Mutational analysis of a minibinder against a PTS EIIA type-2 domain

The target is a PTS EIIA type-2 domain-containing protein from Pseudomonadota.

Target sequence: MMFSAQRVVEFTGSVSRRALLTRLADSLQADGLVKPSFADGVLEREKVYPTGIFMETHSVAIPHTEFEHVNQTGFAIGINLAGVEFQRTDEPEESVVPQIVVMMAIDKTCEKVAIIQSLFALLADRDRVNDIVKMTPEEIAKVFTDAVVTQ

Starting binder sequence: NSADLILIQMVIHASQVLGQPYEVAKEFFGDDDEHGEEIDKLIKEFEKAFKKKDRKEMVKVLERIIEIKSQ

In silico complex, binder last:
Amino acid sequence: MMFSAQRVVEFTGSVSRRALLTRLADSLQADGLVKPSFADGVLEREKVYPTGIFMETHSVAIPHTEFEHVNQTGFAIGINLAGVEFQRTDEPEESVVPQIVVMMAIDKTCEKVAIIQSLFALLADRDRVNDIVKMTPEEIAKVFTDAVVTQ
Amino acid sequence: NSADLILIQMVIHASQVLGQPYEVAKEFFGDDDEHGEEIDKLIKEFEKAFKKKDRKEMVKVLERIIEIKSQ
Repeated sequence: MMFSAQRVVEFTGSVSRRALLTRLADSLQADGLVKPSFADGVLEREKVYPTGIFMETHSVAIPHTEFEHVNQTGFAIGINLAGVEFQRTDEPEESVVPQIVVMMAIDKTCEKVAIIQSLFALLADRDRVNDIVKMTPEEIAKVFTDAVVTQ
Repeated sequence: NSADLILIQMVIHASQVLGQPYEVAKEFFGDDDEHGEEIDKLIKEFEKAFKKKDRKEMVKVLERIIEIKSQ
């Protein structure tokens, strides 16, 4: 399944960006969606191509790495109550505190721009993002599945 | 504006995720009958900037495409 409650993680304490990214990558690896090399691939790529996105009244992040590290397309979702900073994609000298971090594992057989378009449309909707961060992991997985997969 | 910024970020990130900058940009912008040739040239420039990992140039080219489509 592209989304699963087991890959929804709430971060509430003192957490580094490295620890947040590693935890999300581990959830993907535990479900067999990614190779052991995926976590380091995401960490290195985030340094060079940061994924913090400033949107009007909120922000999100979409960490990912190259398809060589991926067995099967799927996502891990981090709810960032800890306030972990990400650098902005468009202005890497600037940072945001994303409300939601969606770690993407996209395999090379995924040719559908529509999946990514639907994911970004959901994340761009401030009211839905504000609702999502209050939900249970099961509710969150269902919201993303309904918006991205069954569409 | 903010909608343009979001669209630009979507195109760049989708291109990075899929590794297919030309195909992604064509999906987002490539059906403009009025400006098709000019937009296709700019999509090729976007692909060139992507291969060089030149984020500022990618943004600049995508901004130009959006500007043309609003004419």

All structures here are predicted, and each outcome comes from comparing computed interfaces, with nothing measured.

The mutation E27P, in the binder's second helix, ranks worse than the starting design, which remains the incumbent. Glu27 rests against target Val113, whereas the proline mutant cannot be placed reliably on the target. Proline lacks the amide hydrogen that a helix needs, so it may distort this part of the binder.

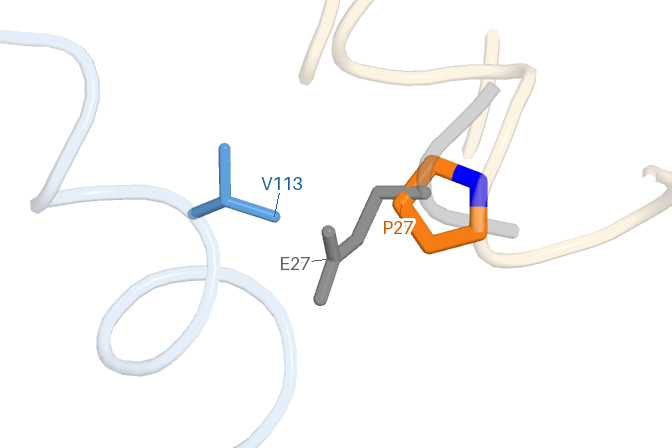
E27P is shown beside target Val113, with the old side chain in gray, the new one in orange and the target in blue. Only one of the repeated predictions is pictured each time, with dashes for its possible hydrogen bonds; some don't hold up in repeat predictions, and the text doesn't count them.

Q16W, in the first helix, is predicted to be harmless but no help, and is not kept. Gln16 touches target Arg45, and the indole retains that contact while reaching target Tyr49 and Thr89. There appears to be room for a large ring here, but covering more surface does not in itself improve the design.

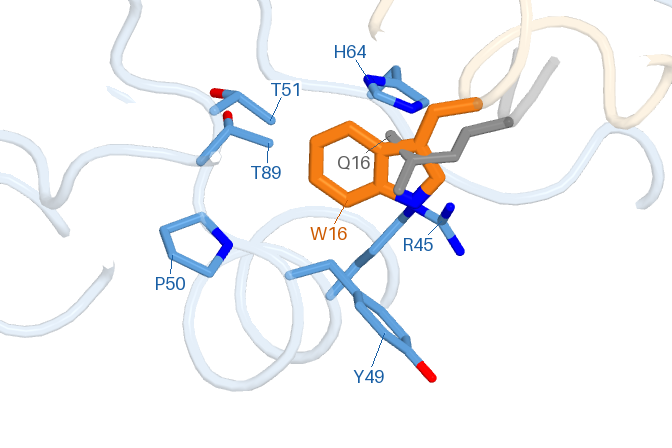
Q16W is shown with target Arg45, Tyr49, His64 and Thr89.

S2Y, at the start of the first helix, comes out level with the incumbent and is set aside. Ser2 lies against target Glu56, and tyrosine adds a contact with target Phe54. Helix ends are often mobile, which may limit the value of an aromatic contact there.

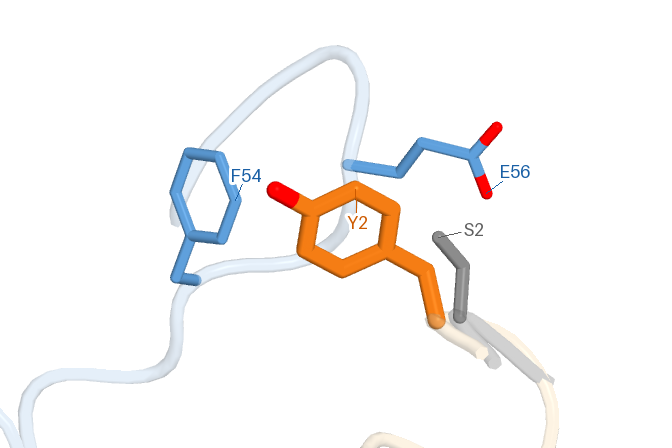
S2Y is shown with target Phe54 and Glu56.

V17A leaves the ranking about the same, and valine stays. Late in the first helix, Val17 sits against target His64 and Ile106, while the smaller alanine only grazes these and Met104. Binder Leu18 picks up target Cys110, which may offset some of the lost packing.

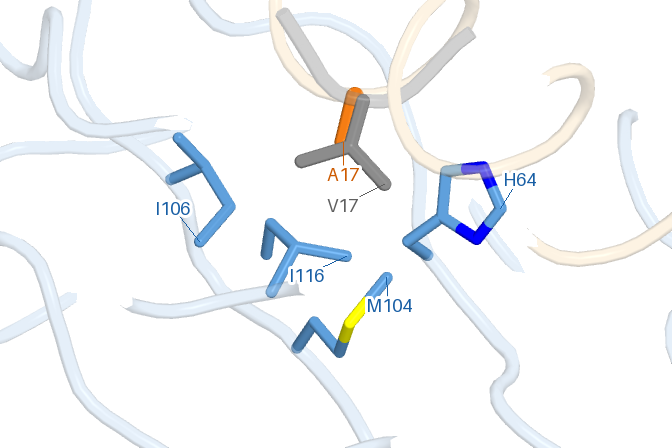
V17A is shown among target His64, Met104, Ile106 and Ile116.

The double mutant Q9N/A14K comes out behind in the prediction. In the incumbent's first helix, Gln9 meets target Ile53 and Ala14 meets target Ile116, but the mutant has no dependable binding geometry. A long, charged lysine could be hard to fit where a methyl group faces a hydrophobic residue, although the shorter amide at position 9 may also be responsible.

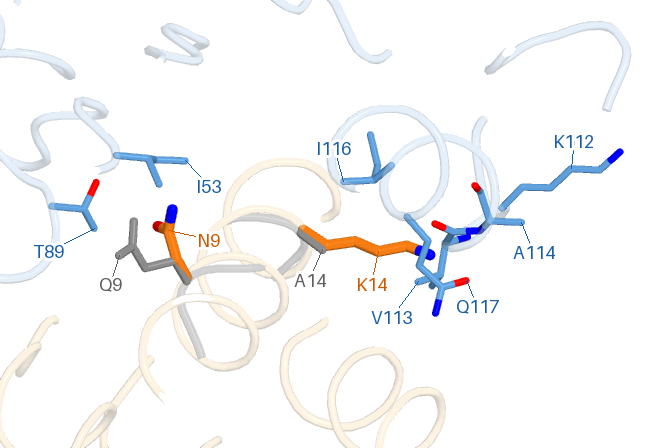
Q9N/A14K is laid onto the earlier design's pose, near target Ile53, Thr89, Val113 and Ile116.

F28Y, in the second helix, ranks better and becomes the incumbent. Phe28 contacts Val113 and Gln117 on a target helix, and tyrosine keeps only Gln117. Nearby, binder Leu18 gains target Ile116 as binder Ala14 loses it, and binder Val24 reaches target Val113. The hydroxyl may suit the polar surroundings of Gln117 and let its neighbors repack, though no hydrogen bond from it is seen.

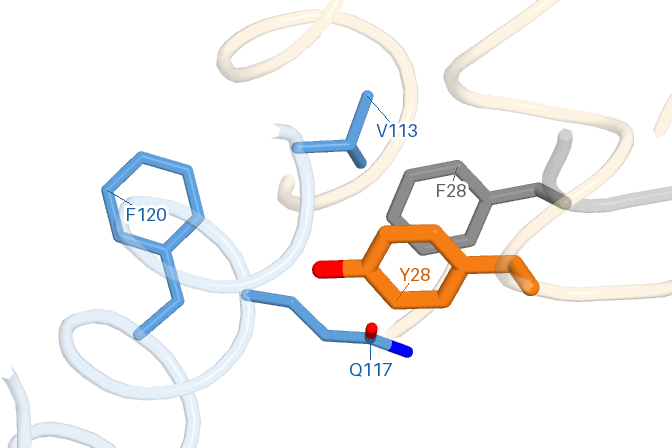
F28Y is shown with target Val113, Gln117 and Phe120.

M10E/K53N comes out far ahead in the prediction, and both mutations are carried forward. Met10, in the first helix, touches target Ile53, Met55 and Phe120, of which glutamate retains only Phe120. In a binder loop, Lys53 has no stable partner, while asparagine brushes target Val48 and Tyr49. The binder also moves, bringing its Leu5 onto target Phe54 and Glu56 and its Ile6 onto target Ala124, while its His13 gives up a hydrogen bond to target Thr89. The gain may come from this reseating of the first helix, but it cannot be assigned to either mutation alone.

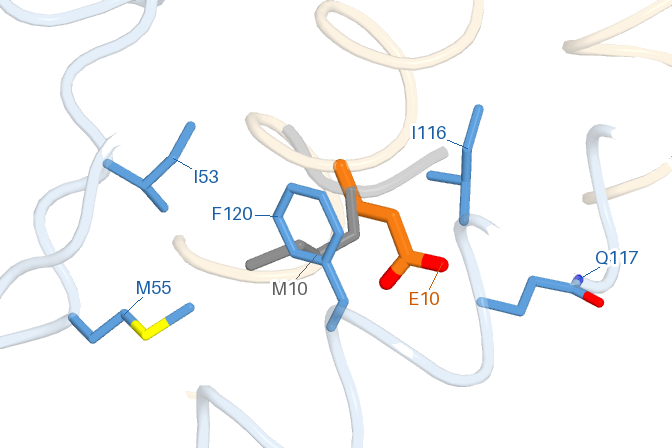
M10E is shown with target Ile53, Met55 and Phe120.

Q16R is predicted to be harmful. Arginine preserves both the backbone hydrogen bond to target Arg45 and the contact with target Tyr49. Further along the helix, however, binder Gln9 loses target Phe54 and Asp90, and binder Ile12 loses target Thr89. Because tryptophan is tolerated here in the starting design, a positive charge near Arg45 is a likelier cause than bulk.

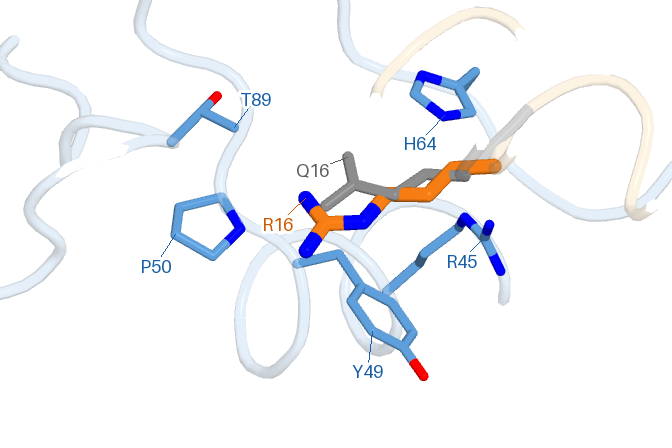
Q16R is shown with target Arg45, Tyr49 and Thr89.

With E27I, the design ranks worse. Isoleucine touches target Val113 just as glutamate does, yet binder His13 loses its hydrogen bond to the backbone of target Ile62, and binder Gln9 leaves target Phe54. Both isoleucine and proline remove a negative charge and favor a helix less than glutamate does, and either property could matter.

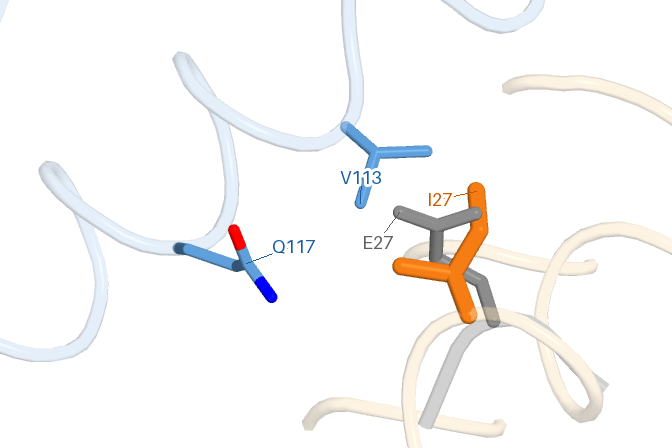
E27I is shown with target Val113 and Gln117.

L5Q falls behind the incumbent in the prediction. Leu5, early in the first helix, lies against target Phe54 and Glu56, whereas glutamine finds no lasting contact. Binder Gln9 also loses its hydrogen bond to the Phe54 backbone, and binder Ile6 leaves target Ala124. A nonpolar side chain against Phe54 probably helps hold this end of the helix down.

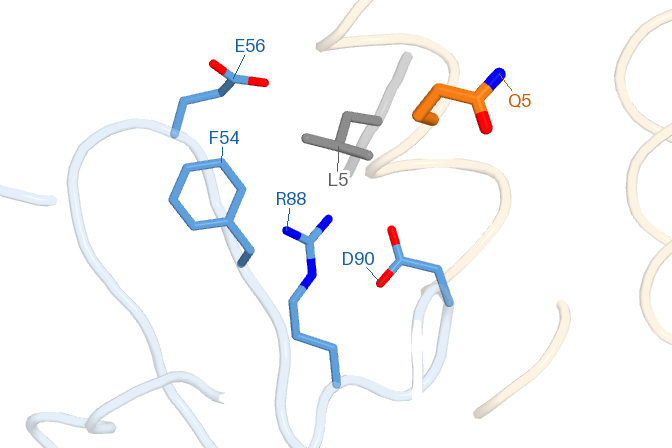
L5Q is shown with target Phe54, Glu56, Arg88 and Asp90.

I6L ranks far worse. Ile6 contacts target Met55 and Ala124, but leucine holds neither, and the binder shifts so that its Ser2 and Leu5 lose target Glu56, with Leu5 also leaving Phe54. The two side chains are isomers, so shape is the likely explanation: branching close to the backbone seems to fit this site in a way that hydrophobicity alone cannot replace.

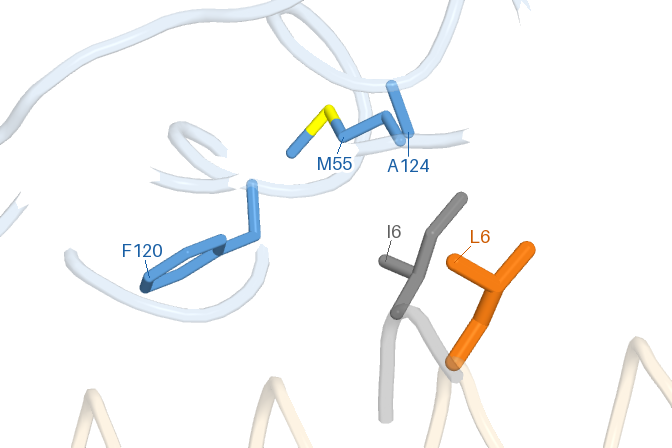
I6L is shown with target Met55, Phe120 and Ala124.

The reversion Y28F is predicted to be very harmful. Both rings touch target Val113 and Gln117, so the local contacts do not explain the difference. The losses lie in the binder's first helix, where Leu5 and Gln9 leave target Phe54 and Ile12 leaves target Thr89. The hydroxyl is thus favored in two backgrounds, perhaps through its effect on how the whole binder sits.

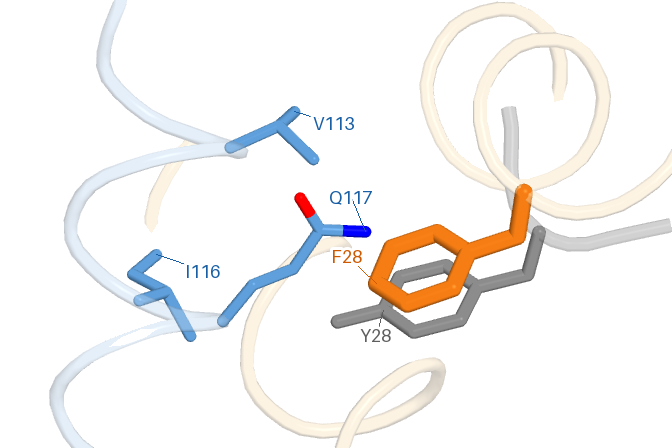
Y28F is shown with target Val113, Ile116 and Gln117.

E10L comes out far behind in the prediction. Leucine keeps the contact with target Phe120, but binder Ile6 loses target Ala124, binder Gln9 loses target Phe54, and the hydrogen bond from binder His13 to target Ile62 disappears. Leucine might seem the natural partner for an aromatic ring, yet this single mutation shows that glutamate matters in its own right. Its methylenes may supply enough packing while its carboxylate, preferring solvent, helps orient the helix.

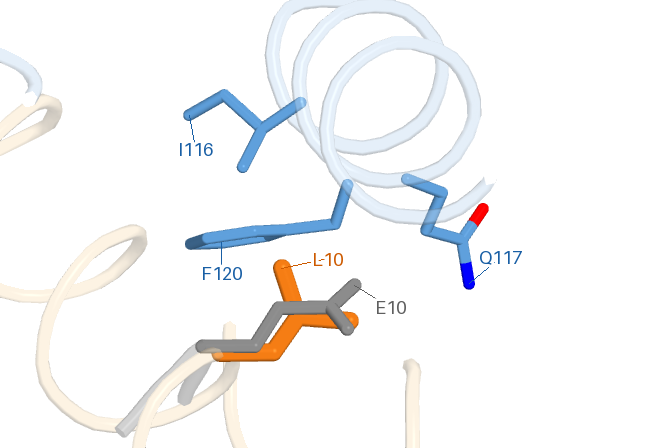
E10L is shown with target Ile116, Gln117 and Phe120.

I12L/V59I, spanning the first and fourth helices, ranks worse. Ile12 contacts Thr89 and Asp90 in a target loop, while leucine only skims Thr89. At binder position 59, isoleucine firms up a marginal contact with Asp90. Binder Leu5 also trades target Phe54 and Glu56 for Asp90, suggesting an unhelpful drift toward that loop, though the effects of the two mutations cannot be separated.

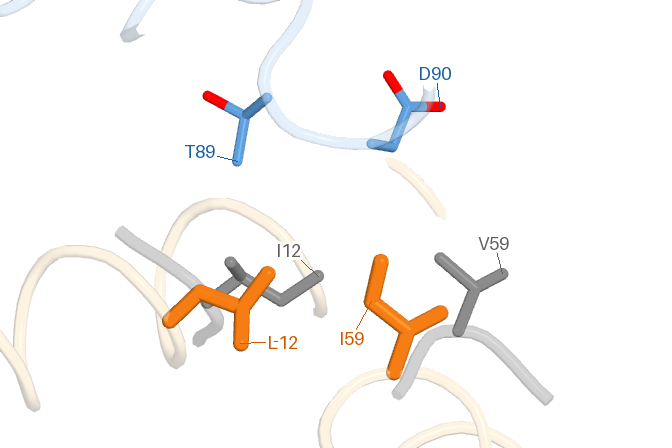
I12L/V59I is shown with target Thr89 and Asp90.

For Q9L/E10F, the predicted effect is strongly harmful. Gln9 touches target Ile53, Phe54 and Asp90 and hydrogen bonds to the Phe54 backbone. The leucine side chain cannot form that bond and lies against target Thr89 and Asp90. Phe10 extends from target Phe120 to Ile116 and Gln117, but binder Leu5 and Ile6 both lose contacts. The added nonpolar surface apparently fails to make up for the loss of one or both polar groups.

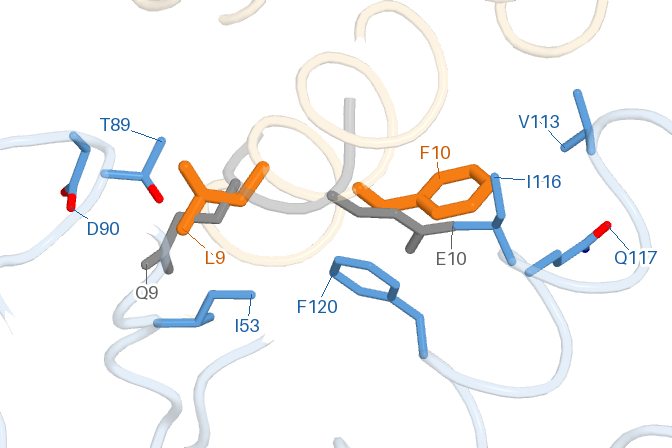
Q9L/E10F is shown with target Ile53, Thr89, Asp90, Ile116, Gln117 and Phe120.

The loop mutation N53R ranks far worse. Where asparagine only brushes target Val48 and Tyr49, arginine settles against both and hydrogen bonds to Tyr49. Meanwhile, binder Leu5 loses target Glu56, binder Gln9 loses target Phe54, and binder His13 loses its bond to target Ile62. A long, positive side chain here may disfavor the seating of the first helix, which would also fit the gain that accompanies removal of Lys53.

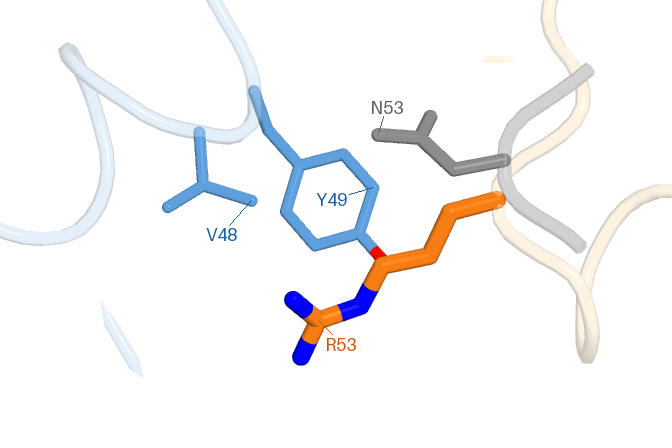
N53R is shown with target Val48 and Tyr49.

V17W puts the design far behind in the prediction. In the incumbent, Val17 contacts target His64, Met104 and Ile116, and tryptophan adds Ile106 and Lys112. However, binder His13 loses both target Phe120 and its bond to Ile62, and binder Ala14 leaves Ile116. Given that alanine is tolerated in the starting design, the site seems to have a size limit, with the indole wedging the preceding helical turn away.

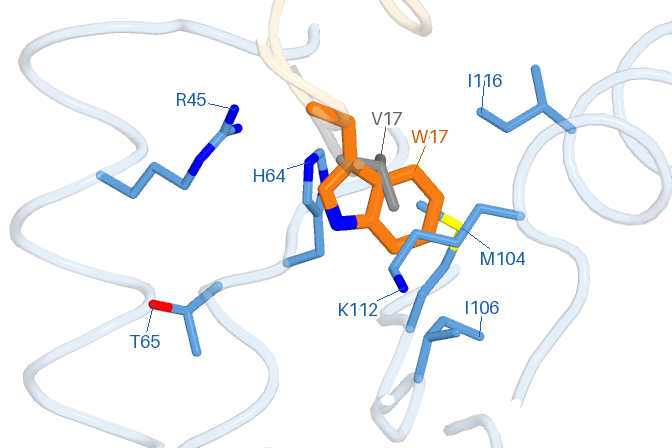
V17W is shown among target His64, Met104, Ile106, Lys112 and Ile116.

E10V/H13E is predicted to be very harmful. Valine still touches target Phe120. Glu13 keeps the histidine's contacts with target Thr51, Ile62 and Phe120 and adds Ile53, but hydrogen bonds to target Thr89 instead of the Ile62 backbone. A bond from position 13 to Thr89 recurs in several mutants that trail this incumbent and may mark a less favorable seating. Since replacing Glu10 is costly by itself in E10L, the share due to H13E is unknown.

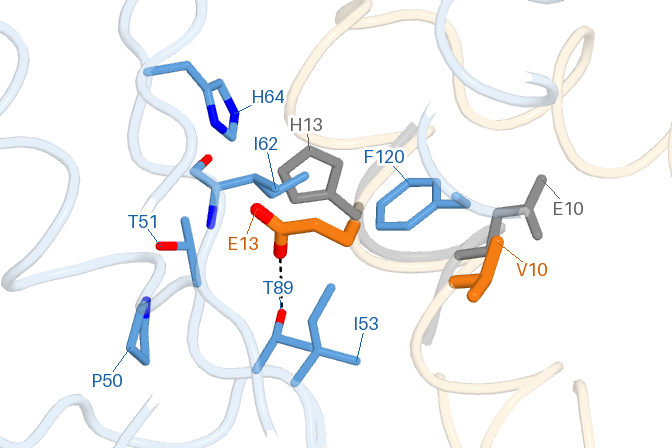
E10V/H13E is shown with target Thr51, Ile53, Ile62, Thr89 and Phe120.

Q20E, in the loop after the first helix, comes out ahead in the prediction and is kept. Neither side chain makes a persistent contact with the target. Binder Leu18 exchanges target Lys112 for Val113, binder Asn53 settles onto target Tyr49, and binder Leu5 loses target Glu56. These changes do not clearly explain the gain, which may be an indirect effect of charge or loop conformation.

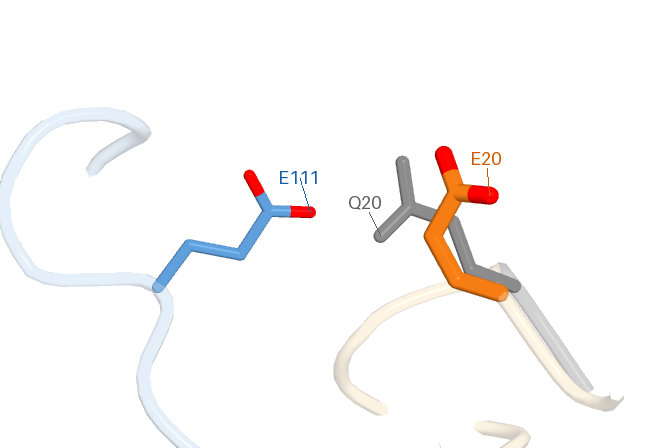
Q20E is shown with target Glu111.

The best design overall carries M10E/Q20E/F28Y/K53N. It ranks far better than the starting design, and its interface is predicted with confidence.

Final binder sequence: NSADLILIQEVIHASQVLGEPYEVAKEYFGDDDEHGEEIDKLIKEFEKAFKKNDRKEMVKVLERIIEIKSQ

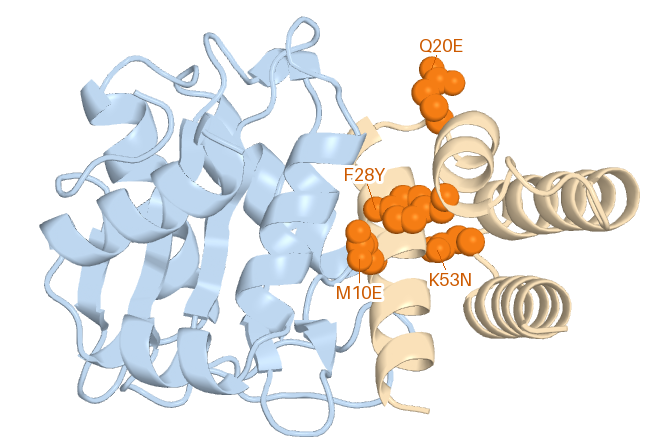
The whole final complex is shown with the target in pale blue, the binder in pale orange and the side chains that differ from the start as orange spheres.

Against this target, the predictions favor a binder whose first helix carries most of the interface. Its early turns call for nonpolar Leu5 against target Phe54 and beta-branched Ile6 against target Met55 and Ala124. In the middle, glutamate is preferred at position 10, beside target Phe120, while binder Gln9 and His13 hydrogen bond to the target backbone at Phe54 and Ile62, and binder Ile12 covers target Thr89. Positions 9, 12 and 13 are changed only in double mutants, so their requirements are less certain. Toward the end of the helix, small nonpolar residues suit position 17, facing target His64 and Met104, and probably position 14, facing target Ile116. Elsewhere on the binder, the predictions favor tyrosine at 28 and glutamate at 27 beside target Val113, glutamate at 20, and asparagine at 53 beside target Tyr49.

The predictions disfavor arginine at binder positions 16 and 53, tryptophan at 17, glutamine at 5, leucine at 6 or 10, proline or isoleucine at 27, and removal of the Tyr28 hydroxyl. Aromatic rings at 2 and 16 bring no benefit in the starting design. Extra contacts at one position are a poor guide, and mutants that gain them while losing the first helix's hydrogen bonds to the target backbone rank far worse.